Nanobody design against a ribosomal protein L7/L12 C-terminal domain-containing protein

The target was the ribosomal protein L7/L12 C-terminal domain-containing protein of Henriciella mobilis.

Target sequence: MDVYFETIAQTPVLITLAAVALVAYWFGKASGGPAPDRAQEQADIARATRSLTANQKMQIDAAIDARRKIEAIRIMRGATGLGLKQSKEAVDARIRERDLTDKA

Starting nanobody (VHH), numbered sequentially along the chain: QVQLQESGGGLVQAGGSLRLSCAASGRTASVPDIAWFRQTPGKEREFVAAISWDDGDTLYADSVKGRLTISRGNAKNTVSLQMNVLKPDDTAVYYCAAGDGVDADEYQYWGQGTQVTVSS

In silico complex, binder last:
Amino acid sequence: MDVYFETIAQTPVLITLAAVALVAYWFGKASGGPAPDRAQEQADIARATRSLTANQKMQIDAAIDARRKIEAIRIMRGATGLGLKQSKEAVDARIRERDLTDKA
Amino acid sequence: QVQLQESGGGLVQAGGSLRLSCAASGRTASVPDIAWFRQTPGKEREFVAAISWDDGDTLYADSVKGRLTISRGNAKNTVSLQMNVLKPDDTAVYYCAAGDGVDADEYQYWGQGTQVTVSS
């Protein structure tokens, strides 16, 4: 399910549930217990992502473009040594970053 | 529309093995991945493993790496989860899901679940 901003001008009451889910996702409440420090977690992910080679970034991006999220996460884990959850968050962040760049 | 049915759950002694199956039917081409999740009472659902229909690529949770193996089953549109060296901590309801990703909310179709109980 695509929750990006393509419907932002069309946020009627029926779309409000998607917006609430996105806000809850950003607060980390979906994880249940106390969340890790988001600033530290983001810094760890950013540090690991900066270590990617150009070829690794290209492979991750190709997998994202092909809608193969499991493959993108697998490549990220292998390249960075991050755990599964952090690698998934790194891939999600890259998808979000590329979407914002494309709209700019 | 994808229908999923799990089988193979049951009671097993610690150190033992168990093989779960997931039979998928309907518009299976509309979802790229089949995954197993598990849940114990009072805890969130935990991603266990996923396999892509197209290329057979797999992904495993760190907690199960080396003990569990996801593969395509013998029959068309089936996926198996081979579970070896089982521990009491593996006790949970195991769900088969069809979707795209590694989080439960990224999976649109779910089976009913099959109980796996590992006795010490």

All structures and binding outcomes described here were predicted by computation, and none was measured in an assay.

1. The first step combined D57→E in the binder's CDR2 with G101→R in CDR3, and it ranked worse than the starting design. D57 had formed a salt bridge with target R74 while lying near the like-charged E71, and G101 had grazed target K69 and I70. The variant could not be placed reliably, so its contacts were unknown. An arginine beside target K69 may have added crowding and repulsion, but neither change was tested alone.

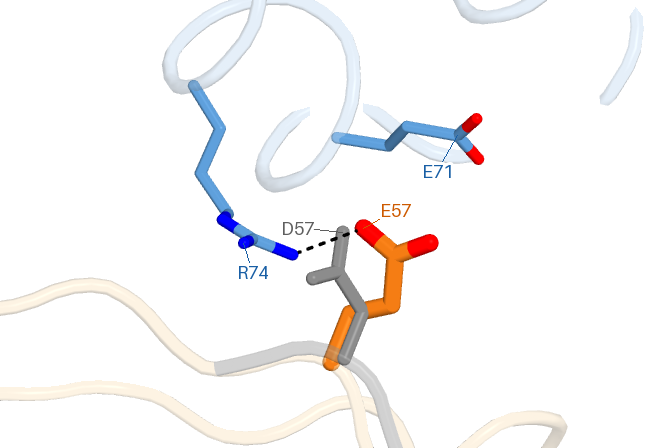
Binder D57→E near target E71 and R74, with the old side chain in gray, the new one in orange and target residues in blue. Each close-up shows one of several predicted models, with close polar atoms joined by dashes; a bond that most other predictions lack is treated as absent in the text.

2. With D103→Y in CDR3, predicted affinity was lower than for the starting design, which remained the current lead. The aspartate had rested against target K88 and paired with its charge. No dependable binding geometry emerged for the tyrosine variant, possibly because a large aromatic ring was hard to accommodate at this point in the loop.

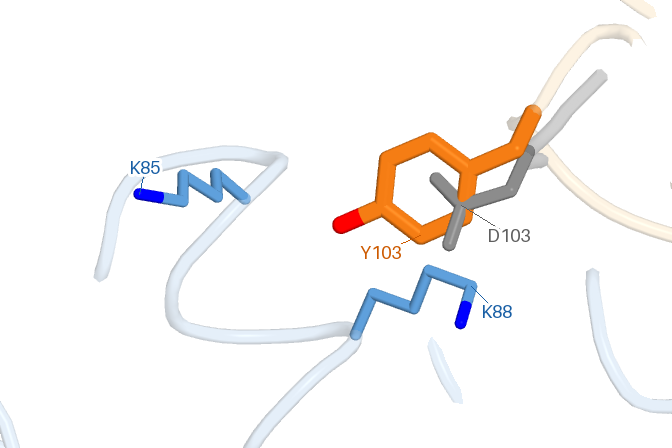
Binder D103→Y with target K85 and K88.

3. G101→I and D103→E, both in CDR3, were together expected to hurt. In the current lead, G101 lay at the edge of target K69 and I70, and D103 formed an ion pair with target K88. The new complex was too uncertain to read. Glutamate kept the charge, whereas isoleucine put a branched side chain where there had been none, so position 101 was the likelier cause, though an unproven one.

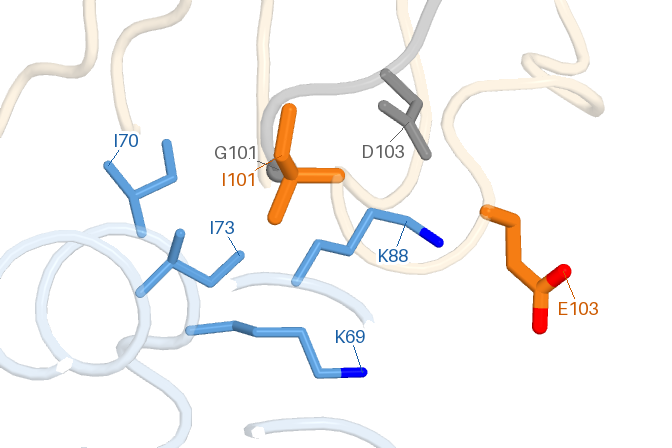
Binder G101→I and D103→E among target K69, I70, I73 and K88.

4. G101→Q was tried alone, and its predicted effect was negative. The glycine had made only faint contact with target K69 and I70, yet replacing it left the binder without a convincing placement. This suggested that its value lay in its small size, or in backbone angles that other residues adopt less easily.

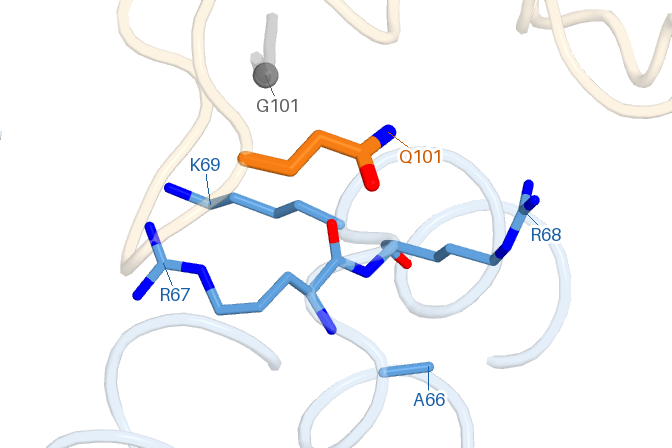
Binder G101→Q, laid onto the earlier design's pose, with target A66, R67, R68 and K69.

5. Pairing G101→L with E106→Y in CDR3 gave a design that ranked below the current lead. E106 had made a salt bridge with target K69, although it also sat near the acidic target D92. Tyrosine removed the charge behind both the attraction and the repulsion, while leucine added bulk at the glycine position. No reliable complex was obtained, and either change could have been responsible.

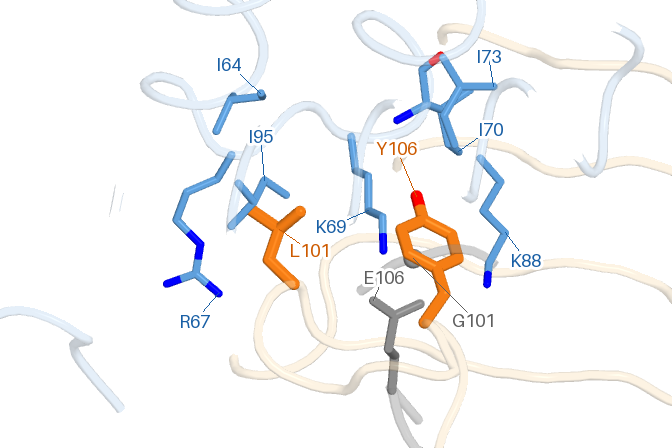
Binder E106→Y and G101→L with target I64, R67, K69, I70, I73, K88 and I95.

6. After D54→Q in CDR2 and G101→V in CDR3, the modelled interface deteriorated. D54 had lain against target R68 in a salt bridge, which a neutral glutamine could not reproduce. Valine, branched close to the backbone, probably restricted the loop beside target K69. Both explanations were inferred from the old contacts, because the variant's position on the target was unresolved.

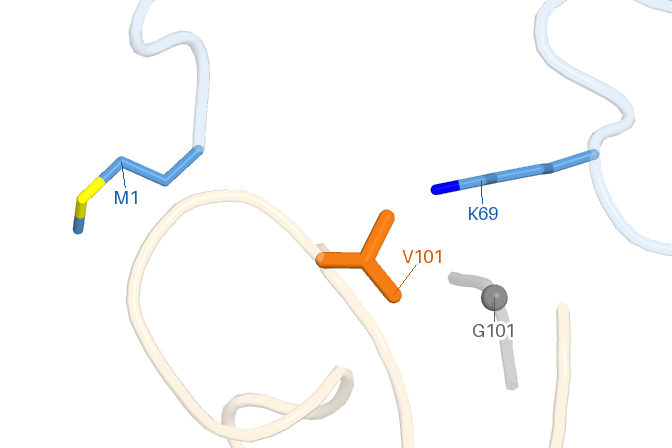
Binder G101→V, superimposed on the earlier design's pose, with target M1 and K69.

7. The CDR2 changes D55→S and L59→R lowered predicted affinity. D55 had been paired with target R68, close to the like charge of E71. L59 had nestled among target I70, I73 and L84, flanked by R74 and R77. The variant gave no trustworthy contacts, but arginine seemed a poor match for a hydrophobic patch with a positive rim. The serine's share of the outcome could not be separated.

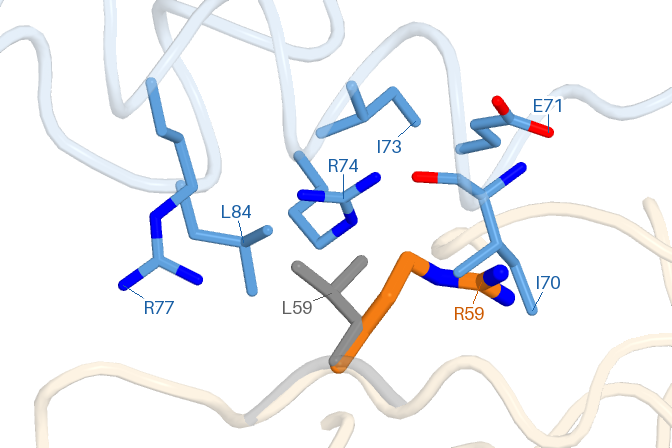
Binder L59→R, laid onto the earlier design's pose, with target I70, E71, I73, R74, R77 and L84.

8. D57→I in CDR2 came with D100→E in CDR3, and the modelled interface improved. Position 57 gave up its salt bridge with target R74 but no longer held a negative charge beside E71, and the isoleucine lay against both residues. D100 had only brushed target R67 and K69, whereas the longer glutamate rested on K69 and hydrogen-bonded to its backbone. Less repulsion, better reach or both may have helped. Both changes were carried forward in the new lead.

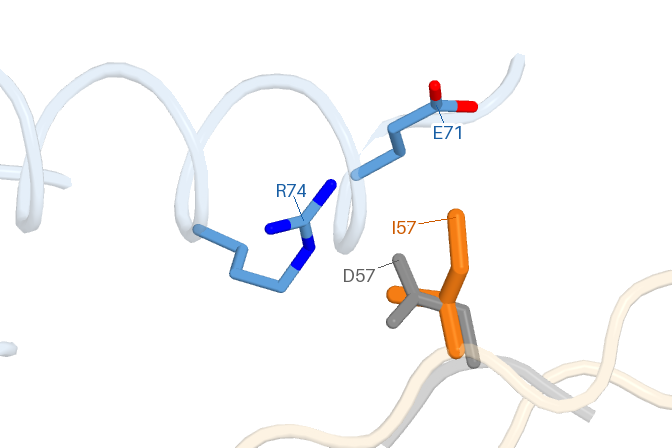
Binder D57→I beside target E71 and R74.

9. V102→S in CDR3 ranked worse than this new lead. Valine had fitted against target I73 and K88, while serine kept only a glancing contact with them. The small polar side chain probably left uncovered the nonpolar surface offered by the isoleucine and the hydrocarbon stem of the lysine. V102 was retained.

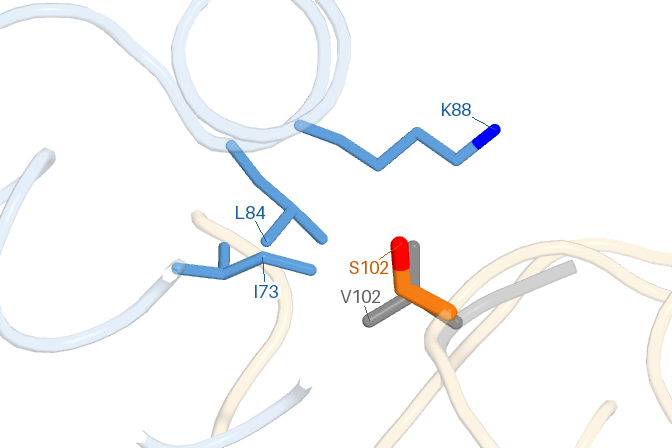
Binder V102→S with target I73, L84 and K88.

10. For I57→Y in CDR2, the predicted effect was strongly negative. Isoleucine had sat against target E71 and R74, about one helical turn apart, and with tyrosine no credible docking arrangement remained. The long, rigid ring may have been too large for a spot that suited a compact aliphatic group.

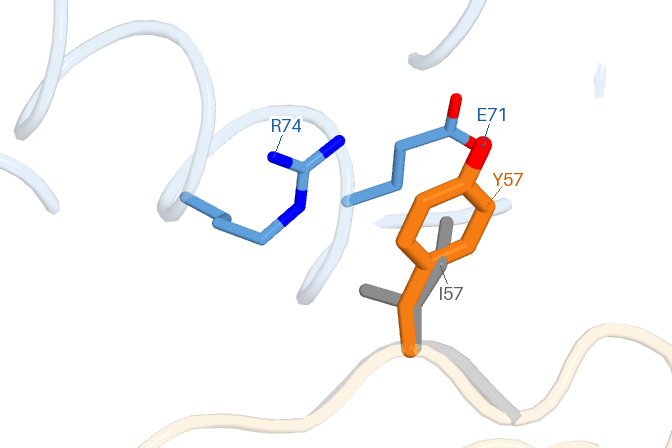
Binder I57→Y, overlaid on the earlier design's pose, with target E71 and R74.

11. L59→Y, also in CDR2, ranked far worse than the current lead. There the leucine was in contact with target I70, I73, R74 and L84, but the tyrosine variant could not be positioned with confidence. Together with the arginine in step 7, this suggested that the patch accepted a medium-sized nonpolar side chain more readily than a larger one with a polar end.

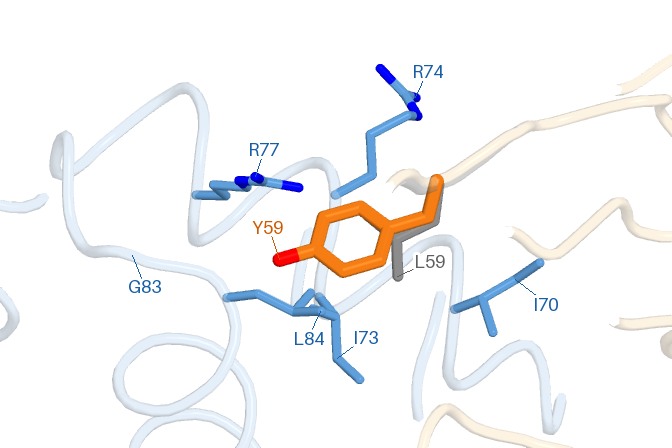
Binder L59→Y, laid onto the earlier design's pose, with target I70, I73, R74, R77, G83 and L84.

12. With D55→N in CDR2, predicted affinity was higher. In the current lead, D55 no longer had its original salt bridge to target R68 but still lay near E71. Asparagine, similar in size and uncharged, hydrogen-bonded to E71, plausibly turning a repulsion into an attraction. Elsewhere, binder T58 gained a backbone hydrogen bond to target R74, while the bonds from binder S52 to target R68 and from binder E100 to the target K69 backbone were lost. N55 was kept.

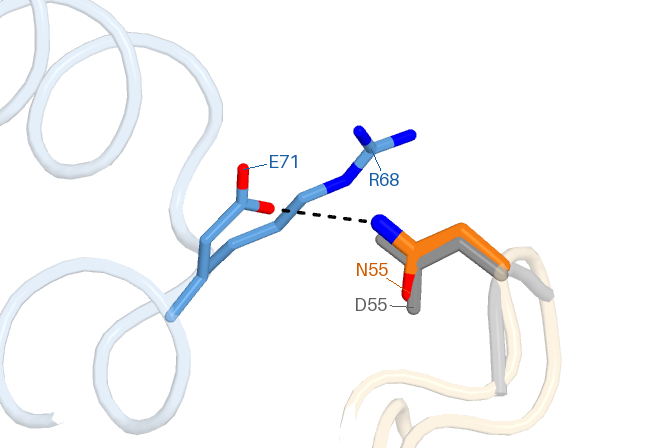
Binder D55→N with target R68 and E71.

13. The CDR1 changes P32→L and D33→S were jointly expected to help. Proline had made no lasting contact, and leucine only skimmed target R67. D33 had leaned on target I70, which serine touched more lightly. These contacts explained little, but binder E100 now lay against target R68 and hydrogen-bonded to the backbone of K69 and I70. Removing a charge beside I70 or freeing the CDR1 backbone may have let E100 settle. The double variant became the current lead.

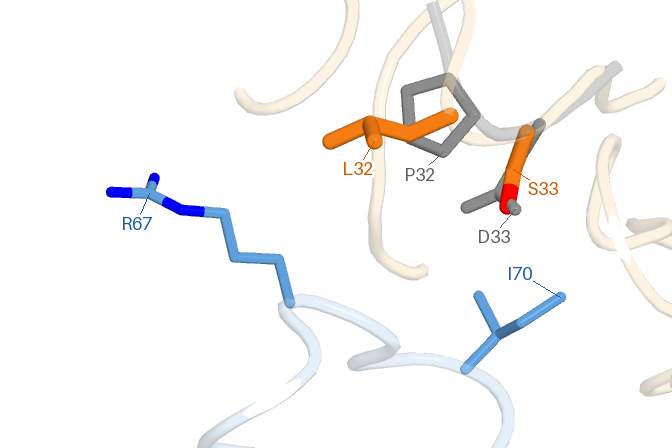
Binder D33→S and P32→L near target R67 and I70.

14. L32→E in CDR1 had a negative predicted effect. Leucine and glutamate alike made only marginal contact with target R67, and no salt bridge appeared despite the opposite charges. The contacts did not explain the loss, and L32 stayed.

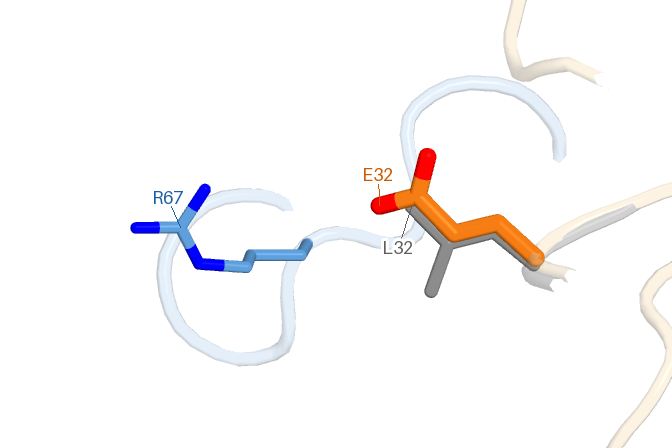
Binder L32→E beside target R67.

15. When A50→V in CDR2 was combined with G101→P in CDR3, the modelled interface deteriorated sharply. A50 had sat directly against target I70, with G101 just reaching K69 and I70. The variant had no well-defined bound position. Valine may have crowded I70, and proline may have forced an unsuitable bend on CDR3, but the pair did not reveal how much each mattered.

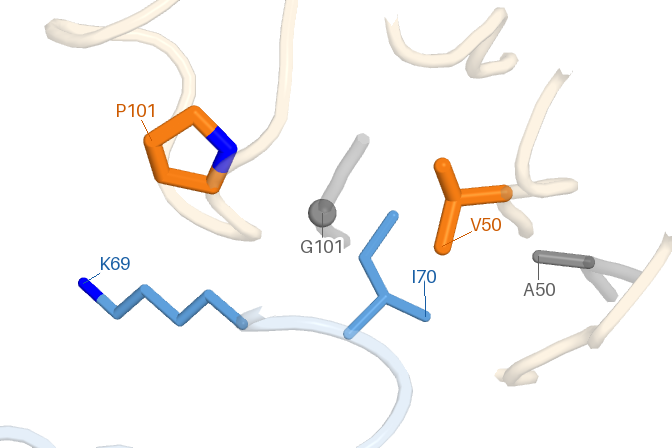
Binder G101→P and A50→V with target K69 and I70.

16. T28→I in CDR1 left predicted affinity essentially unchanged. Neither threonine nor isoleucine made persistent contact with the target, so the added hydrophobic surface presumably had nothing to cover. The change was not carried forward.

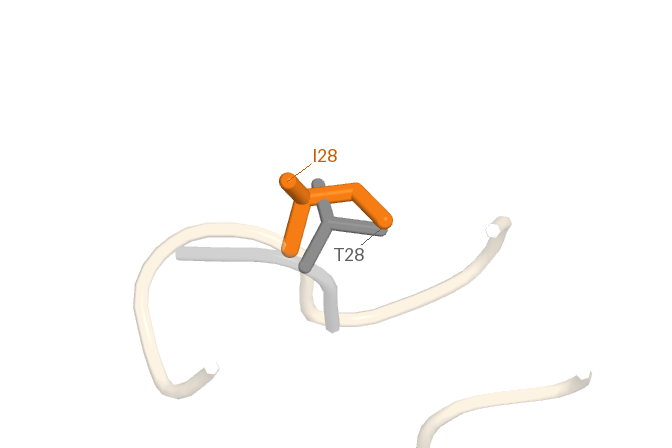
Binder T28→I, with no target residue close enough to be drawn.

17. I51→W in CDR2 plus E100→I in CDR3 ranked worse than the current lead. Position 51 only grazed target I70 with either side chain. E100 had lain along target R68 and K69 and bonded to the backbone of K69 and I70. Isoleucine made contact with R67 and K69, but its side chain could form no hydrogen bonds. Their loss was the most visible explanation, although a cost from the bulky tryptophan could not be excluded.

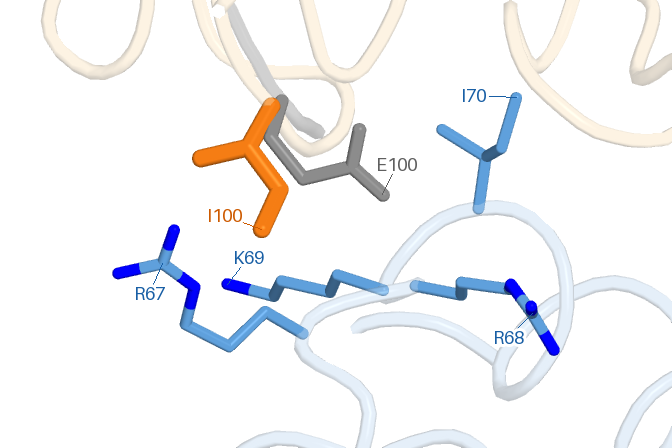
Binder E100→I with target R67, R68, K69 and I70.

18. The predicted effect of D103→S in CDR3 was about neutral. The salt bridge with target K88 gave way to a faint contact, suggesting that this ion pair contributed little overall, as is common for those exposed to water. It also pointed to bulk, more than lost charge, as the trouble with tyrosine in step 2. The current lead kept D103.

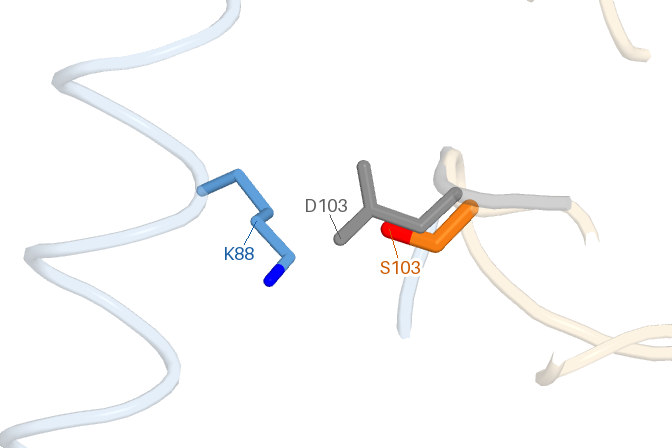
Binder D103→S beside target K88.

The best design overall came from step 13. It carried P32→L, D33→S, D55→N, D57→I and D100→E, ranked far better than the start, and had a confidently predicted interface.

Final sequence: QVQLQESGGGLVQAGGSLRLSCAASGRTASVLSIAWFRQTPGKEREFVAAISWDNGITLYADSVKGRLTISRGNAKNTVSLQMNVLKPDDTAVYYCAAGEGVDADEYQYWGQGTQVTVSS

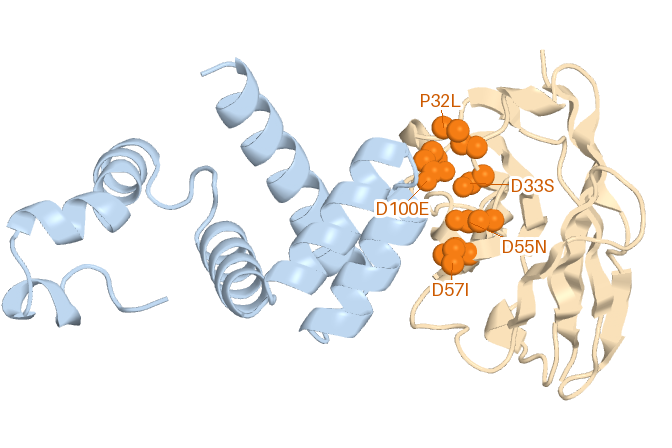
The whole final complex, with the target in pale blue, the binder in pale orange and the side chains that differ from the start as orange spheres.

For this target, the predictions favored compact nonpolar side chains over the patch formed by its I70, I73 and L84. Binder L59 and V102 had the clearest support, since single replacements at each were expected to hurt, and A50 and framework F47 completed the cover. Larger residues at binder position 59 and serine at 102 were disfavored.

Around that patch, the predictions favored matching each local charge, even though the site was mostly basic. Near target E71, the preferred binder residues were neutral: a hydrogen-bonding asparagine at 55 and an isoleucine, but not a tyrosine, at 57. At binder position 100, glutamate reached the backbone of target K69 and I70. I57 and E100 were introduced only as a pair, as were L32 and S33, so their individual gains remained uncertain.

Binder D54, framework D62 and E106 kept salt bridges with target R68, R77 and K69 respectively, and binder T58 and Y60 hydrogen-bonded to target R74 and R77, though none of these was tested alone. The bridge from binder D103 to target K88 appeared dispensable, but tyrosine there ranked worse, as did glutamate at binder position 32. The predictions also favored leaving binder G101 as glycine, because every design that replaced it ranked worse.